# Reworking a nanobody against a RelE/ParE family toxin

The surface this nanobody covered was a patch of helix and strand, with hydrophobic side chains lying beside polar and charged ones. It belonged to a type II toxin-antitoxin system RelE/ParE family toxin from Haliscomenobacteraceae.

Target sequence, possibly one domain of the protein: MPTRHILITPAAQAGLTQARDYLNERRDGLGDEFINDFLDVVNPLLSFPDLYPPVRGKIRRGIVNRFRYIFTYIVQDDAIVIARVIHGRTNTEYY

Starting nanobody: EVQLQASGGGLVQAGGSLRLSCAASRSISDLLLMGWYRQAPGKQRELVASIAFFGLTIYPDSVKGRFAISRDNAENTVYLQMNSLKPEDTAVYYCNTRDSSKREFWGQGTQVTVSS

The predicted pose of the binder on its target:
Amino acid sequence: MPTRHILITPAAQAGLTQARDYLNERRDGLGDEFINDFLDVVNPLLSFPDLYPPVRGKIRRGIVNRFRYIFTYIVQDDAIVIARVIHGRTNTEYY
Amino acid sequence: EVQLQASGGGLVQAGGSLRLSCAASRSISDLLLMGWYRQAPGKQRELVASIAFFGLTIYPDSVKGRFAISRDNAENTVYLQMNSLKPEDTAVYYCNTRDSSKREFWGQGTQVTVSS
């Protein structure tokens, strides 16, 4: 059985970088704490790809709770593809 | 518990290259984040590069394009390739890791000195 793996899109990587830089500007090291929390919520997907609820079609949404960032992902065969990382500052439903 | 051993530092002329190694005492496949930090005299320790368990890499602007972090799970080692070195890269370099329980482990430093 192939081992599951995580892929990240250029858009999601840009979102992570922007979040890290923004949070580090607010307080030294805060963006690094955000990265650590993001990894903690993503790591379980290797074992439990359906852990977080769907929001539209195959798209699922996880939350980096302390920082109020969200990420979206899809499960494709043996891959988990993280598609977006965005701040949940508004109640607007962006996917 | 993880023990880390950093090596590969030394004296190099500006424009030169060095490769640092951080060997772990056990498998690194379950370590969520491994990284390199540096500290120059009179300055705070700063991130140089980090690599997540799935391969995401993070670099500050000061080294982006010049430094490359990589991991070799079979050798339980993380590498930092430093190219186009500048005198301002002179510092003690430390590797660290964070496990899934949020515990941090640090290696001993290795000195990098870049002369004009």

All three binding loops took part. From CDR1, L32 and L33 met target N43 and L39. From CDR2, A52, F53, F54, L56 and I58 lay over a largely hydrophobic stretch, while R98 and K102 of CDR3 formed salt bridges with target D40. Numbering runs sequentially along each chain and follows no antibody scheme.

Every structure and every effect on binding here was computed, not measured. Each step made one or more replacements in the baseline, the best design up to that point.

## Step 1: L to Y at position 33, I to L at position 58

Computed binding went down with tyrosine at 33 in CDR1 and leucine at 58 in CDR2, and neither was kept. Y33 still rested on target L39, but L58 held only target I35, where isoleucine had also reached R20. Either the added bulk or the lost contact could have been responsible.

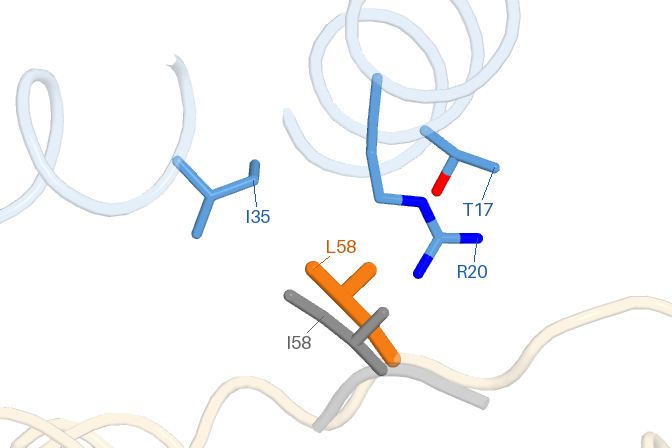
I to L at position 58 near target T17, R20 and I35, with the old side chain gray, the new one orange and target residues blue. The close-ups each come from a single predicted structure, whose polar contacts are dashed; the text goes by what most predictions agree on, which may be fewer bonds.

## Step 2: F to W at position 54

Tryptophan at 54 in CDR2 made predicted affinity fall sharply, so the baseline stayed. F54 had nestled against target I6, I8 and L39, whereas the variant could not be placed reliably. The double ring was perhaps too large for that hydrophobic spot.

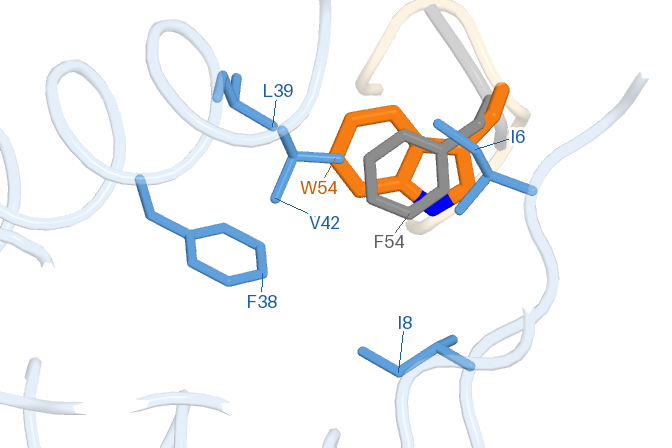
F to W at position 54, laid onto the earlier pose, with target I6, I8, F38, L39 and V42.

## Step 3: L to Y at position 33, L to I at position 56

Pairing tyrosine at 33 with isoleucine at 56 was expected to hurt badly, and both were dropped. The two leucines had touched target L39 and Q13 respectively, but the variant had no dependable binding position. Y33 had now appeared in two losing pairs, though isoleucine, which branches nearer the backbone, may also have fitted poorly.

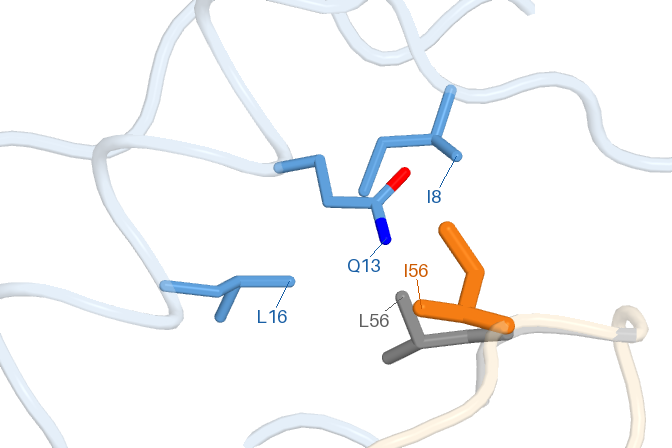
L to I at position 56, overlaid on the earlier pose beside target I8, Q13 and L16.

## Step 4: I to L at position 58

Leucine alone at 58 left computed binding about level, and the baseline kept isoleucine. The contact with target R20 disappeared again while that with I35 remained. That loss evidently cost little, which pointed to Y33 as the likelier problem in step 1.

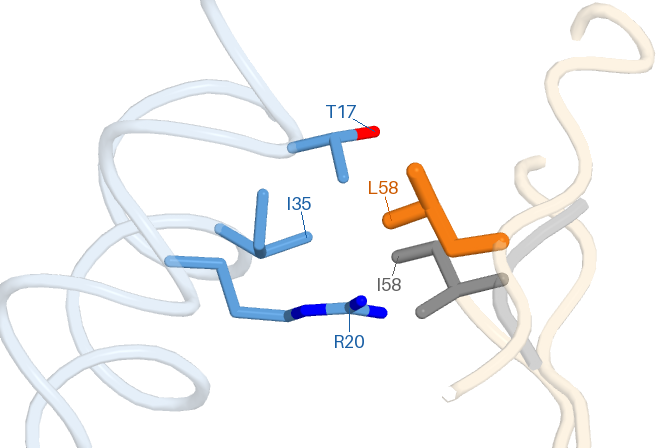
I to L at position 58 beside target T17, R20 and I35.

## Step 5: I to Y at position 58

Predicted affinity fell steeply with tyrosine at 58, which was discarded. Isoleucine's packing against target R20 and I35 gave way to an uncertain placement of the nanobody. Since leucine had been tolerated, the site seemed to accept a compact aliphatic group more readily than a large ring.

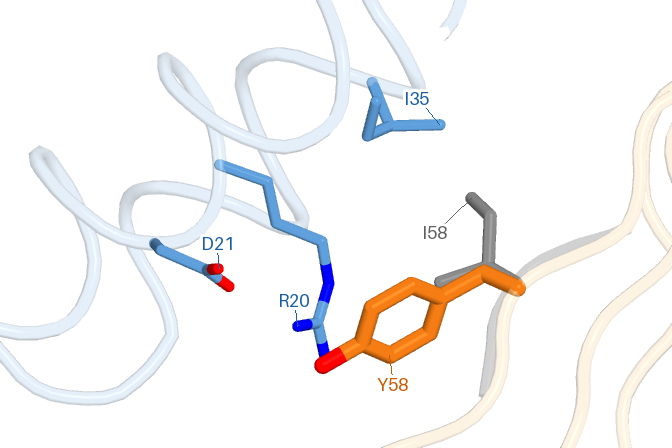
I to Y at position 58, superimposed on the earlier pose near target R20, D21 and I35.

## Step 6: L to F at position 32, L to N at position 56

Phenylalanine at 32 with asparagine at 56 sent computed binding far down, leaving the baseline unchanged. L32 had leaned on target N43 and L56 on Q13, and no convincing complex emerged without them. One replacement added bulk and the other traded a greasy group for a polar amide, but their effects could not be separated.

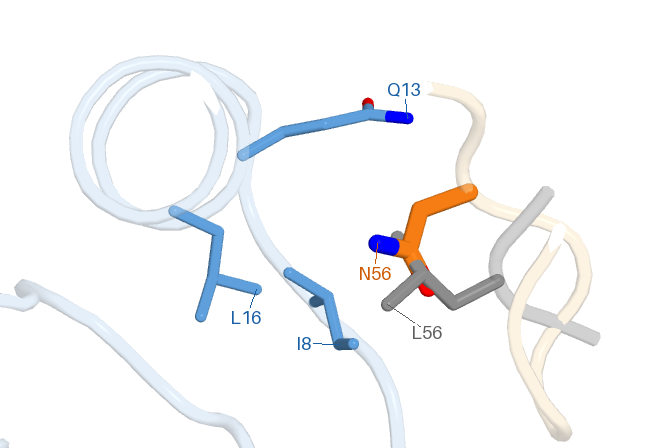
L to N at position 56 with target I8, Q13 and L16.

## Step 7: K to Y at position 102

Tyrosine at 102 in CDR3 was expected to hurt greatly and was not adopted. Lysine had lain against target D40 and paired with its charge, while the variant found no trustworthy pose. A neutral ring cannot form that salt bridge, a plausible reason for the drop.

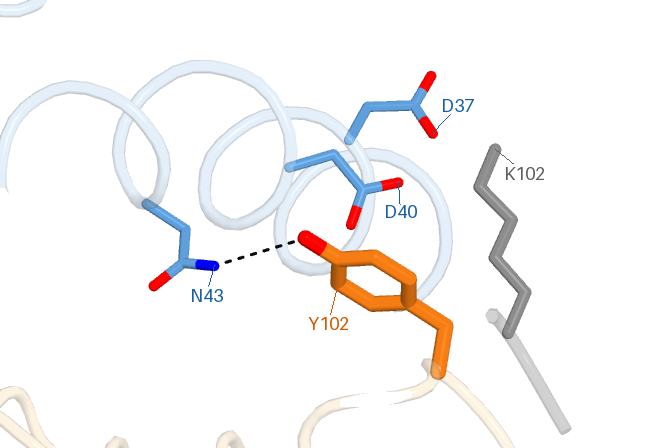
K to Y at position 102 with target D37, D40 and N43.

## Step 8: S to K at position 101, K to R at position 102

Predicted affinity rose with lysine at 101 and arginine at 102, and this pair entered the baseline. Position 101 had no stable target contact before or after. Where lysine had engaged only target D40, R102 bridged both D37 and D40 and rested on N36, though it also approached the positive R66.

Arginine's broad charged tip can span neighbouring acids, and K101 added positive charge to the same loop. Either could have contributed.

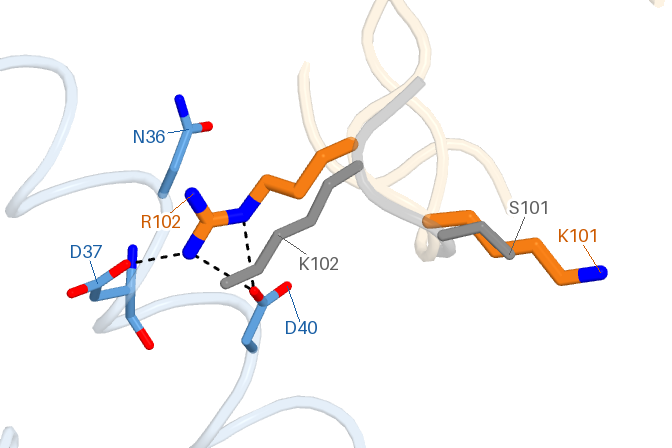
S to K at position 101 and K to R at position 102, with target N36, D37 and D40.

## Step 9: L to G at position 56, R to N at position 102

Computed binding went down heavily with glycine at 56 and asparagine at 102, so neither carried forward. In the baseline, L56 touched target Q13 and L16, and R102 held two salt bridges. The variant, which could not be docked with confidence, gave up both a hydrophobic side chain and a charge.

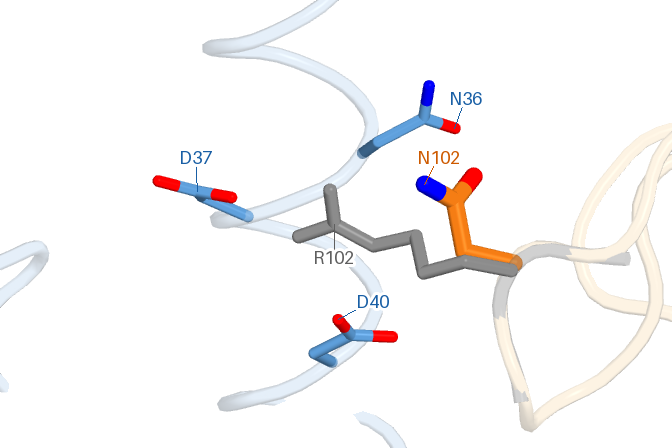
R to N at position 102, laid onto the earlier pose by target N36, D37 and D40.

## Step 10: I to W at position 58, R to N at position 102

Tryptophan at 58 plus asparagine at 102 brought a large fall in predicted affinity, and the baseline held. The variant's pose was unresolved. A big ring may have crowded target R20 and I35, as suspected for tyrosine, but losing arginine's salt bridges could also have explained the result.

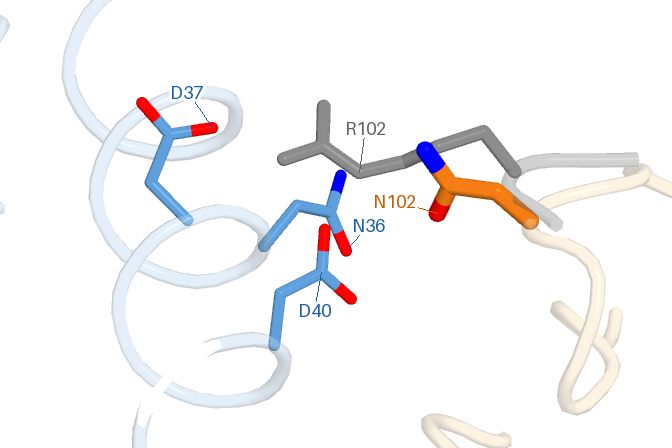
R to N at position 102 on the earlier pose, alongside target N36, D37 and D40.

## Step 11: L to I at position 33

Isoleucine at 33 left predicted affinity essentially unchanged and was not retained. It met target L39 just as leucine had, and binder R98 gained a hydrogen bond to the backbone of target N36 without evident benefit. Either aliphatic shape seemed adequate here.

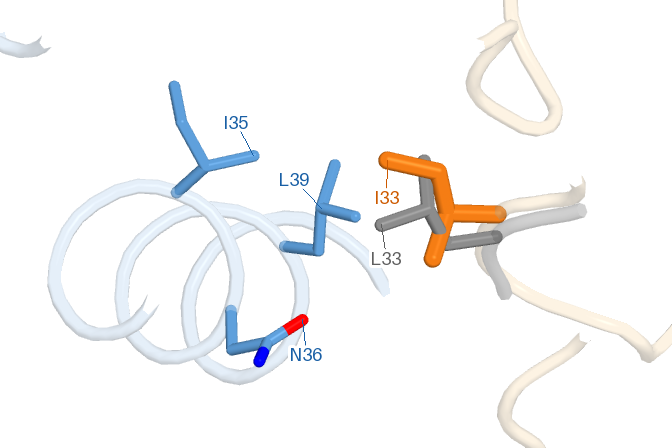
L to I at position 33 near target I35, N36 and L39.

## Step 12: R to N at position 102

On its own, asparagine at 102 was expected to hurt severely, so arginine stayed. The contacts with target N36, D37 and D40 gave way to an unreliable pose, probably because a short neutral amide offered neither reach nor charge. This replacement alone could have accounted for steps 9 and 10, leaving the effects of G56 and W58 unknown.

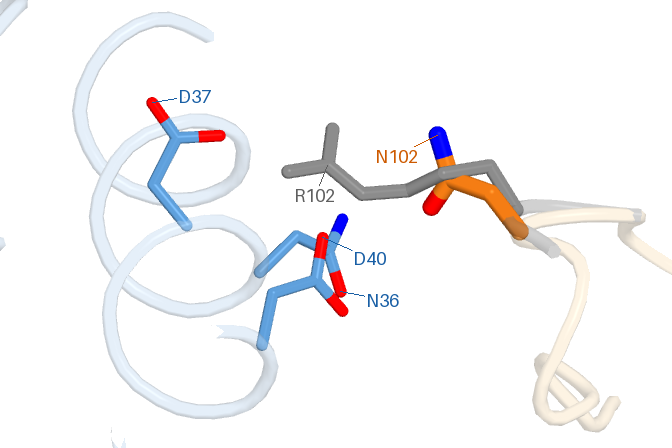
R to N at position 102, overlaid on the earlier pose with target N36, D37 and D40.

## Step 13: L to P at position 31, R to K at position 102

Computed binding went up with proline at 31 in CDR1 and lysine restored at 102, making this the new baseline. Neither residue at 31 held a lasting target contact, and K102 only grazed target D40, giving up arginine's salt bridges. The contacts did not explain the gain. Proline may have steadied the loop, but it was never tested alone.

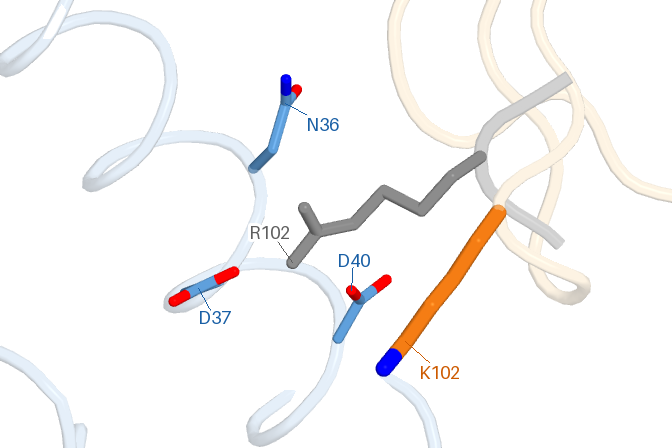
R to K at position 102 beside target N36, D37 and D40.

## Step 14: F to M at position 54

Methionine at 54 was expected to help and joined the baseline. It kept target I6 and L39 and exchanged I8 for F38, while binder L56 picked up target I8 and I35. A slim, flexible chain may have let CDR2 settle more snugly than a rigid ring did, consistent with the poor showing of the larger tryptophan.

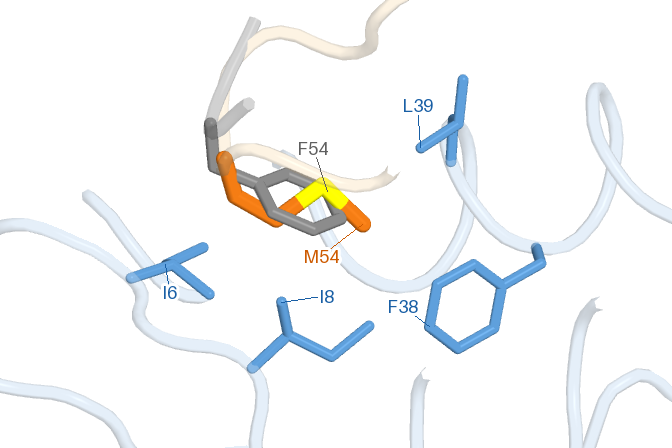
F to M at position 54 among target I6, I8, F38 and L39.

## Step 15: F to S at position 53, M to F at position 54

Predicted affinity fell a long way with serine at 53 and phenylalanine back at 54, and the pair was set aside. F53 had covered target I6, N43 and L46, whereas serine made no consistent contact. F54 touched target I6, I8, L39 and V42, but no longer F38 as methionine had. Elsewhere, binder L56 lost target I35, binder D61 neared the like-charged target D21, and K102 regained its bridge to D40.

Undoing step 14 presumably explained part of the drop, and removing the ring at 53 likely added to it.

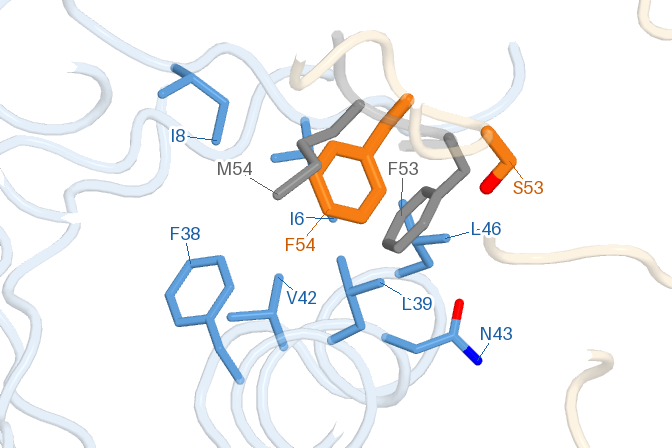
F to S at position 53 and M to F at position 54, with target I6, I8, F38, L39, V42, N43 and L46.

## Step 16: F to I at position 53

Isoleucine at 53 drove computed binding sharply down, so phenylalanine remained. The ring had spanned target I6, N43 and L46, and without it no credible pose appeared. Hydrophobicity alone was apparently insufficient, suggesting that the ring's reach or flat face mattered.

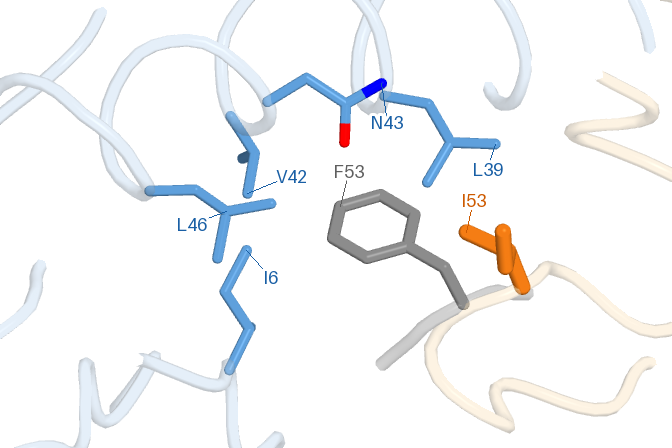
F to I at position 53 with target I6, L39, V42, N43 and L46.

## Step 17: L to F at position 32, K to R at position 102

Phenylalanine at 32 with arginine at 102 was expected to hurt substantially, and the baseline stood. F32 kept leucine's contacts with target L39 and N43. R102 recovered target N36 and the bridges to D37 and D40, again close to R66, but binder R98 lost its own bridge to D40.

The two arginines may have competed for that acid, or the ring may have shifted the fit. F32 had appeared only in losing pairs and R102 once in a winning one, but neither was isolated.

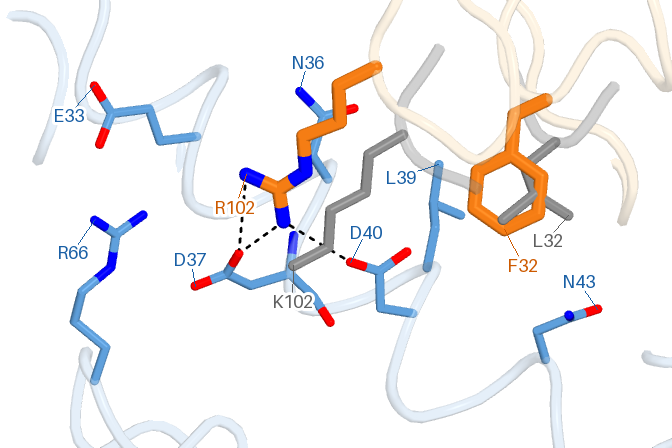
L to F at position 32 and K to R at position 102, with target residues including N36, D37, L39, D40, N43 and R66.

## The resulting design and what this target wants

The best design came from step 14: EVQLQASGGGLVQAGGSLRLSCAASRSISDPLLMGWYRQAPGKQRELVASIAFMGLTIYPDSVKGRFAISRDNAENTVYLQMNSLKPEDTAVYYCNTRDSKKREFWGQGTQVTVSS

It carried L to P at position 31, F to M at position 54 and S to K at position 101. Its predicted affinity was far above that of the start, although the modelled interface was only moderately confident.

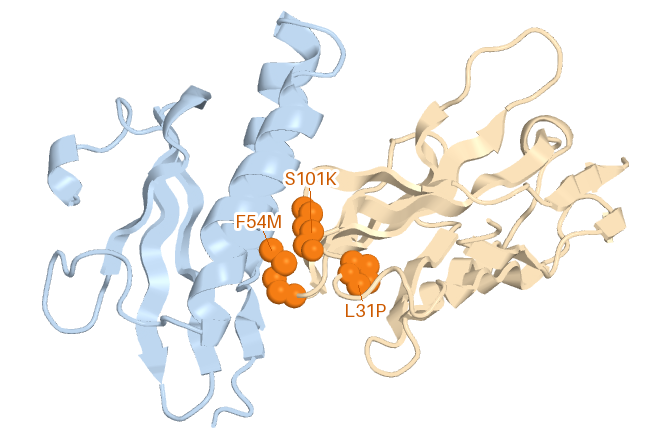
The whole final complex, with the target pale blue, the binder pale orange and side chains that differ from the start as orange spheres.

The predictions favored a closely fitted hydrophobic centre built on CDR2. That meant an aromatic F53 over target I6, N43 and L46, a flexible M54 against I6, F38 and L39, and leucine at 56 across I8, L16 and I35. Leucine and isoleucine served about equally at 33 and 58. Binder L32 and A52 added cover over target L39, and the backbone of binder T57 hydrogen bonded to target Q13.

Beside the target's acidic D37 and D40, they favored a positive CDR3, with R98 bridging to D40 and lysine or arginine at 102, even though K102 ended with little direct contact. P31 and K101 belonged to the favored design, but their separate contributions stayed unknown.

The replacements to avoid, by these predictions, were bulkier rings at 54 and 58, loss of the ring at 53, and neutral residues at 102. Aromatics at 32 and 33 also looked unfavorable, on the weaker evidence of paired replacements.